Mutating a nanobody against a carbohydrate-binding protein

A proline sits in a loop of the target, a carbohydrate-binding protein from Bacteroidota, with leucines nearby and a scatter of lysines, glutamates and an arginine around them. The binder facing this site is a nanobody.

Target sequence: MTSGIQKALQNLNPYQKVEAETIAWSENIKAGQNKEVGSFITAKRNLAFTQIKSVEFGVEGAKKLTVRAGTTHNSKVEIEVRVDSQKGPLIATLKVPLTGGDNRWAMVSSEVLKTTGIHDVFFIFKGQAETDIAFLDYWMLTK

Starting nanobody: QVQLQESGGGLVQPGGSLRLSCAASGTFNRSYLTGWYRQAPGKERELVASIGSGGTIAYAESVEGRFTISRDNVKNTLYLQMNSLKPEDTAMYYCRDDEYDSWGQGTQVTVSS

Co-folded model of the target and the binder:
Amino acid sequence: MTSGIQKALQNLNPYQKVEAETIAWSENIKAGQNKEVGSFITAKRNLAFTQIKSVEFGVEGAKKLTVRAGTTHNSKVEIEVRVDSQKGPLIATLKVPLTGGDNRWAMVSSEVLKTTGIHDVFFIFKGQAETDIAFLDYWMLTK
Amino acid sequence: QVQLQESGGGLVQPGGSLRLSCAASGTFNRSYLTGWYRQAPGKERELVASIGSGGTIAYAESVEGRFTISRDNVKNTLYLQMNSLKPEDTAMYYCRDDEYDSWGQGTQVTVSS
């Protein structure tokens, strides 16, 4: 119940691994845990999302976003990353590879549009499958 | 149901300017034109400018300060003003409608002396 809840009073440092369950709000997301990776999340259907509040991009911002993710579906699965709202500016899109299960992961990266300062970040999962469209273990930014 | 048409590309010398337009037409409830992308020969398509529903804008570092994205929601038209063009800006430019996940056919921008 309390696992993965962000602290309300501290900006989040994205320049390290951020567990996928570190979120302020979500829709159509379920939590999971296994011994190899610890906590992870599952996007249950198209347009499932997480909101991470108060992410500190810093004065120079990030150049790259990396996620550890996977899907069981052979259809296209993507993570859109937006700032400030679910319909805010898109700053990155990641193609989630077919990995075959919630214990199988790949690292994928995308360049990030220049974003500086403090923003809420939305991870929006897109896919045509009816359920369990993607798994996310962690994400991070790099300068 | 949404048809996107880019225009405004062409051949220009370094330092020049072009204004791209992306007009949406067809049957749609609400178009949400949000981004310009480009694809240079031999490279993957990349996002260069994005605008959110509330008007917040983001740019790739390579174009910030030189390109300006804007949107006219009444006309369902997305614009990209490109100033101080460089040879590395040469690419096919595409717009995208996020609501319908659709793309235009592109407009070629070529910057050479």

Every structure and outcome here comes from computation, and nothing has been measured. Residues are numbered sequentially along each chain, not by an antibody scheme. Each mutant is built on, and compared with, the best design so far, called the incumbent. Swaps are always in the binder.

What is the verdict on Thr34Asp, in CDR1? Result: predicted to be beneficial. The threonine has no steady contact with the target, whereas the aspartate forms a salt bridge with target Arg82. Binder Asp98 also gains one with target Lys87. An idle position has apparently become a partner for a positive charge, and this mutant is the new incumbent.

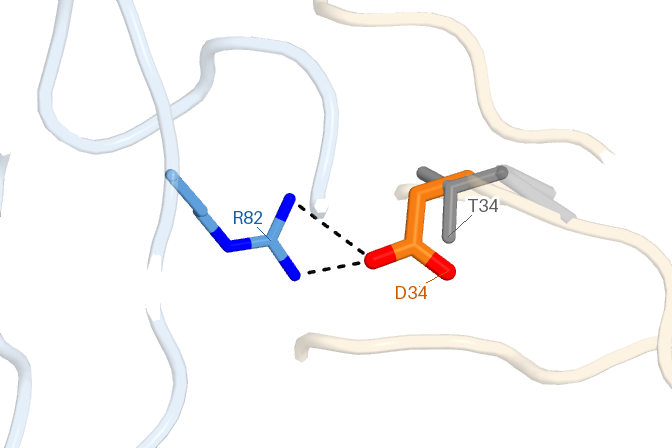
Thr34Asp beside target Arg82, with the old side chain gray, the new one orange and the target's residues blue. The close-ups each come from a single predicted structure, whose polar contacts are dashed; the discussion ignores those that don't recur across predictions.

Take Gly52Val in CDR2 with Asp98Glu in CDR3: tighter, looser or the same binding? Result: far looser, by prediction, with no reliable docking. In the incumbent, Gly52 grazes target Lys87, Gly88 and Pro89, while Asp98 forms salt bridges with target Arg82, Lys87 and Lys126. Valine may crowd the loop, or the longer glutamate may misplace its charge, but the two effects cannot be separated.

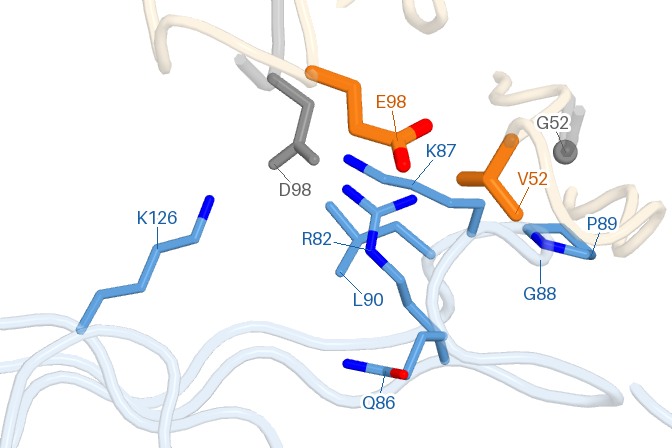
Gly52Val and Asp98Glu laid onto the incumbent's pose, with target Arg82, Lys126 and the stretch from Gln86 to Leu90.

Does Asp34Asn leave affinity intact? Result: no, predicted affinity drops. Asparagine has nearly the shape of aspartate but no charge, and it only brushes target Arg82. The bridge from binder Asp98 to target Lys87 goes too. Since neither threonine nor asparagine matches aspartate here, the charge is probably what counts, and Asp34 stays.

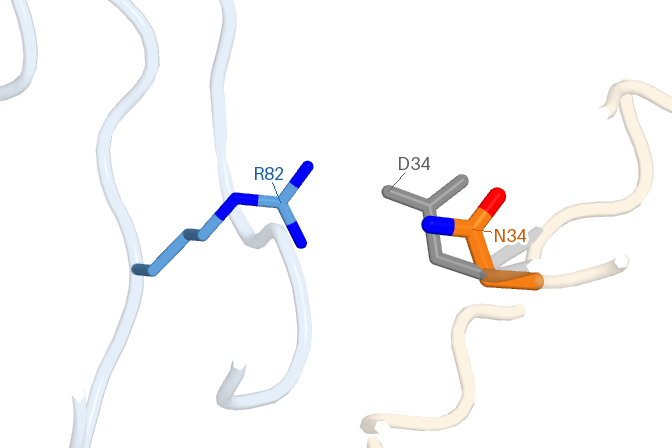
Asp34Asn next to target Arg82.

True or false: Thr56Ile in CDR2, together with Asp98Gln, favors binding. Result: false; the pair is predicted to disfavor it. Isoleucine rests on target Pro89 just as threonine does. Glutamine gives up the aspartate's three salt bridges, making instead a hydrogen bond from its backbone to target Lys126, and binder Arg96 switches its salt bridge from target Glu80 to Glu78. Either swap could be responsible, and neither is kept.

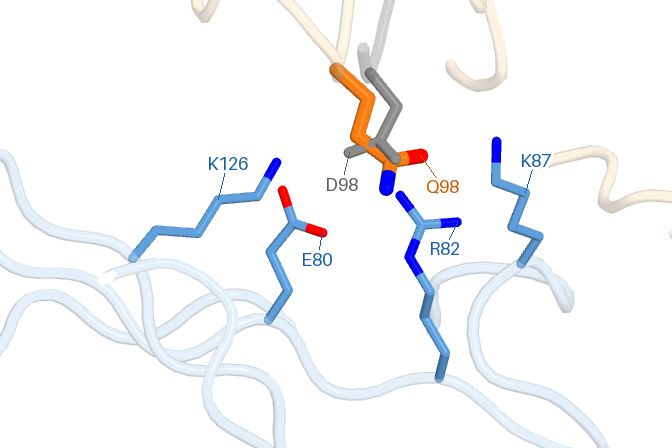
Asp98Gln among target Glu80, Arg82, Lys87 and Lys126.

How should we judge Ser50Arg, in CDR2? Result: highly detrimental in the prediction, which finds no dependable placement for the nanobody. The serine lies against target Pro89 and Leu90 and hydrogen-bonds to the backbone of Leu90. So close a fit probably leaves no room for a long, charged side chain.

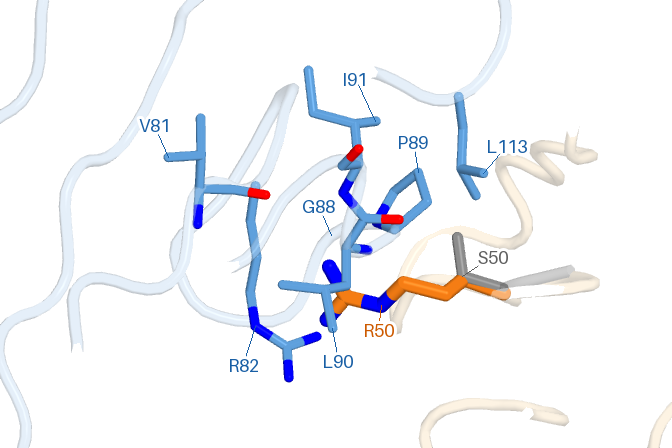
Ser50Arg laid onto the incumbent's pose, with target residues including Arg82, Pro89, Leu90 and Leu113.

With Ser50Ile and Tyr59Leu, both in CDR2, is binding tighter, looser or unchanged? Result: predicted to be much looser, and the binding mode is uncertain. Isoleucine might suit a leucine neighbor, but it is bulkier than serine and has no hydroxyl for the backbone of target Leu90. Binder Tyr59 bonds backbone to backbone with target Lys114, which leucine could in principle do too. That casts suspicion on position 50 without proving the case.

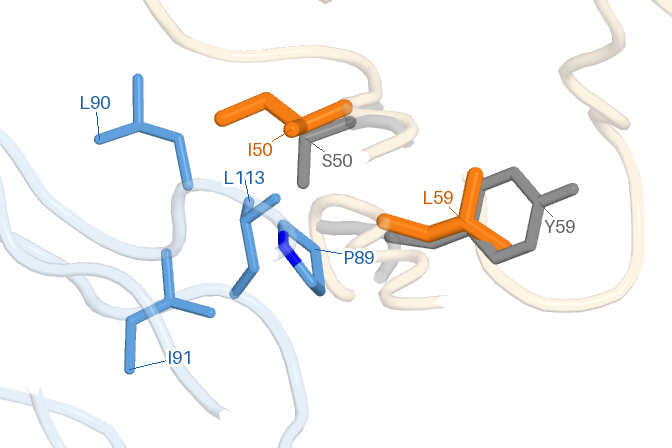
Ser50Ile and Tyr59Leu laid onto the incumbent's pose, with target Pro89, Leu90, Ile91 and Leu113.

Does affinity survive Ser53Lys, in CDR2? Result: no, the computed affinity falls. The backbone-to-backbone hydrogen bond with target Lys87 persists, and the new side chain even leans on that residue. This puts lysine against lysine, however, and the like charges may cost more than the added contact earns.

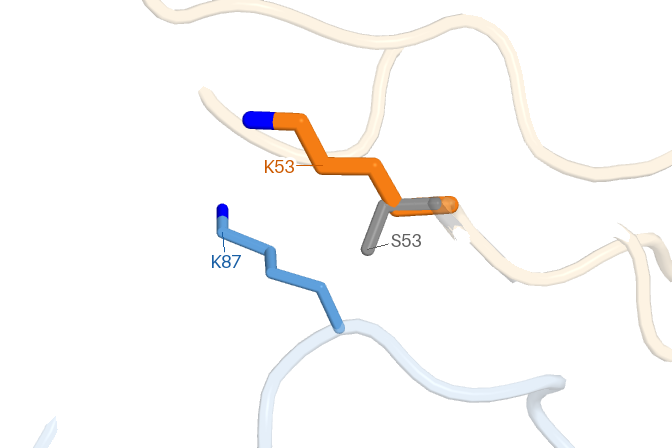
Ser53Lys alongside target Lys87.

True or false: Ser53Gly favors binding relative to the incumbent. Result: false; it is expected to disfavor binding strongly, and no convincing pose emerges. The serine bonds to target Lys87 through its backbone, which glycine also has, so the contacts do not explain this. Perhaps glycine makes the loop too flexible. Ser53 stays.

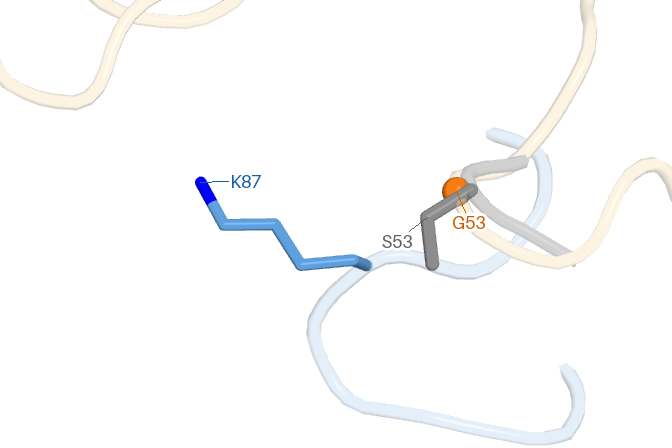
Ser53Gly laid onto the incumbent's pose, near target Lys87.

What is the verdict on Ile57Met in CDR2 with Asp101Phe in CDR3? Result: beneficial, according to the prediction. Position 57 goes from skimming target Pro89 to having no steady contact. Position 101 trades a salt bridge with target Lys76 for packing against target Lys76, Glu78, Lys126 and Gly127, a reminder that charged side chains have hydrocarbon stems on which a ring can lie.

Elsewhere, binder Glu61 pairs with target Lys63, while binder Glu99 loses its bridge to target Lys87. Binder Arg96 pairs with target Glu78 and escapes the like charges of target Arg82 and Lys126. The ring is the likelier cause of the gain, though it is not tested alone. Both swaps enter the incumbent.

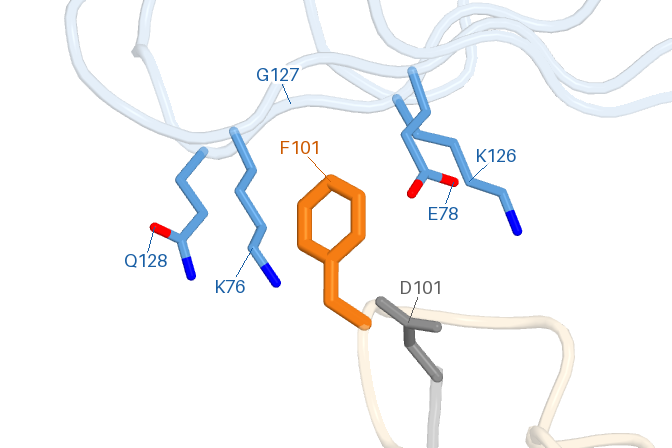
Asp101Phe with target Lys76, Glu78, Lys126, Gly127 and Gln128.

Now Ser50Asp with Asp98Lys: tighter, looser or the same? Result: far looser in the model, which cannot settle on a complex. In the incumbent, Ser50 packs and hydrogen-bonds at target Leu90, and Asp98 bridges to target Lys87 while its backbone bonds to target Lys126. One swap would push a charge against a greasy patch, and the other would set a lysine among lysines. Either could suffice.

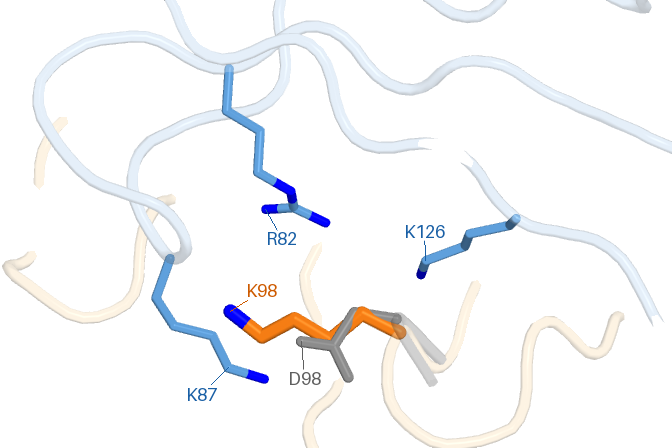
Asp98Lys laid onto the incumbent's pose, with target Arg82, Lys87 and Lys126.

Does Asp98Thr leave affinity as it is? Result: no, predicted affinity actually increases. The salt bridge to target Lys87 disappears, but the backbone bond to target Lys126 remains. Binder Tyr32 gains a hydrogen bond to the backbone of target Lys87, and binder Ser53 now packs against that lysine. A compact, neutral residue may let these neighbors settle better, so charge is evidently dispensable here in this design. Thr98 is carried forward.

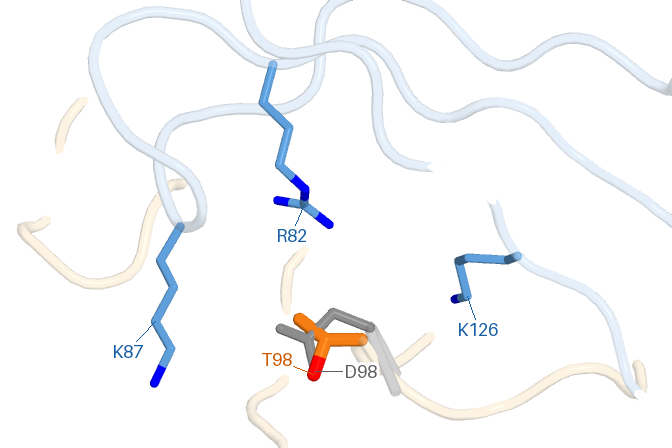
Asp98Thr with target Arg82, Lys87 and Lys126.

True or false: Arg30Ser in CDR1, with Met57Thr, favors binding. Result: false; predicted binding is about the same. Position 30 has no steady contact either way, and both residues at 57 merely graze target Pro89. Binder Tyr32 lets go of target Lys87 while binder Phe101 adds contact with target Glu78, to little net effect. The incumbent stands.

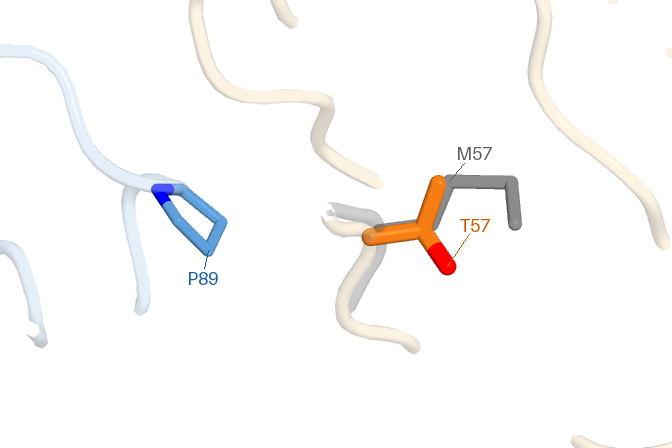
Met57Thr near target Pro89.

And the verdict on Met57Thr alone? Result: neutral, as predicted from the structure. The faint touch on target Pro89 is unchanged, and binder Glu64 stops packing on target Lys114 at no evident cost. Position 57 seems peripheral, and Met57 remains.

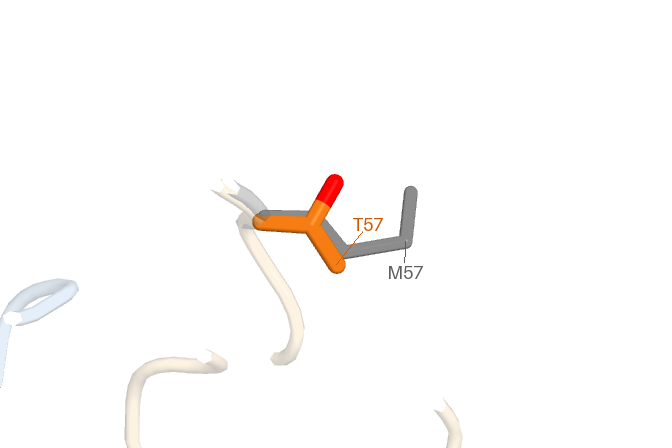
Met57Thr, with no target residue close enough to be drawn.

Is binding tighter, looser or the same with Ala58Ser, in CDR2? Result: predicted to be much looser. Both side chains sit against target Leu113, and the only contact lost is the packing of binder Ser53 on target Lys87, which hardly explains so large a fall. Burying a hydroxyl against leucine may be the cost. Ala58 is retained.

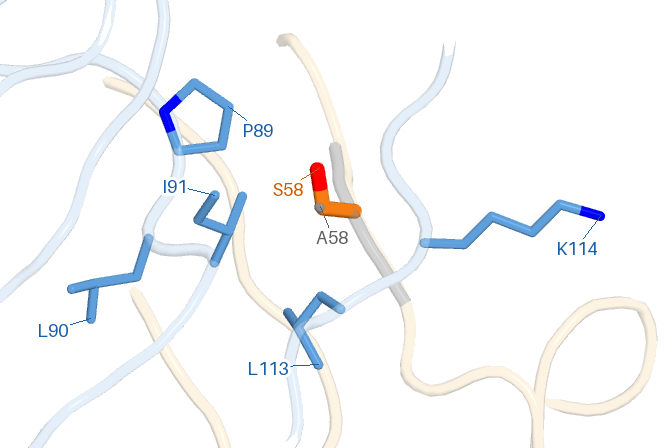
Ala58Ser with target Pro89, Leu90, Ile91, Leu113 and Lys114.

Do Thr56Ser and, in CDR3, Tyr100Arg leave affinity unchanged? Result: no, modelled affinity rises. Serine keeps the contact with target Pro89, while position 100 goes from brushing target Lys126 to no steady contact. Binder Thr98 adds a hydrogen bond to target Lys126, Phe101 packs on target Glu78, and Glu61 replaces Glu64 in packing on target Lys114. Binder Tyr32 and Ser53 each lose a contact with target Lys87. The benefit looks indirect and cannot be assigned to one swap, and both are kept.

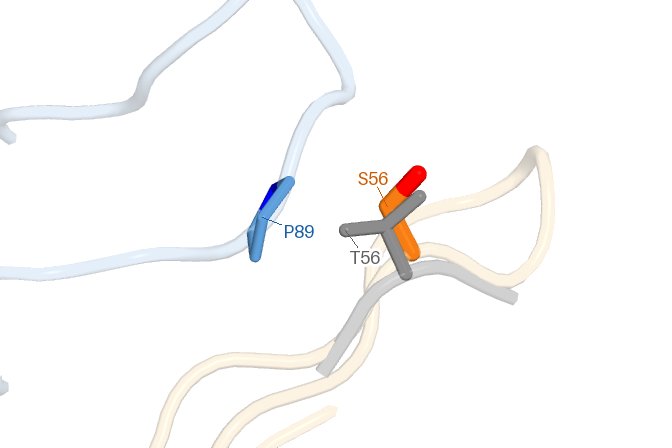
Thr56Ser beside target Pro89.

This mutant is the best overall, with a confidently modelled interface and far better predicted binding than the start. It carries Thr34Asp, Thr56Ser, Ile57Met, Asp98Thr, Tyr100Arg and Asp101Phe.

Final nanobody: QVQLQESGGGLVQPGGSLRLSCAASGTFNRSYLDGWYRQAPGKERELVASIGSGGSMAYAESVEGRFTISRDNVKNTLYLQMNSLKPEDTAMYYCRDTERFSWGQGTQVTVSS

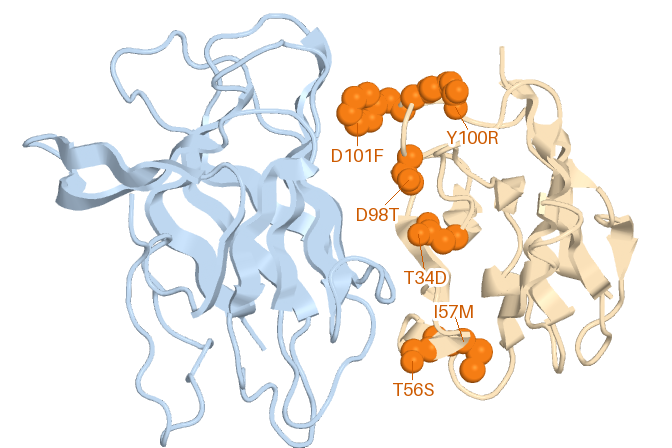
The whole final complex, target pale blue and binder pale orange, with side chains that differ from the start as orange spheres.

What, then, does this target want? Around its Pro89, Leu90 and Leu113, the predictions favor a close fit from binder Leu47, Ser50 and Ala58, with CDR2 anchored by backbone bonds from Ser53 to target Lys87 and from Tyr59 to target Lys114. They favor an acid at binder position 34 for target Arg82, a compact threonine at 98 for target Lys126, and probably an aromatic ring at 101 across target Lys76, Glu78 and Lys126. Salt bridges from binder Glu61, Glu64 and Arg96 to target Lys63, Lys114 and Glu78, respectively, complete the modelled interface. Positions 30 and 57 look tolerant. The predictions argue against bulk or charge at 50, lysine or glycine at 53, a hydroxyl at 58, and removing the charge at 34.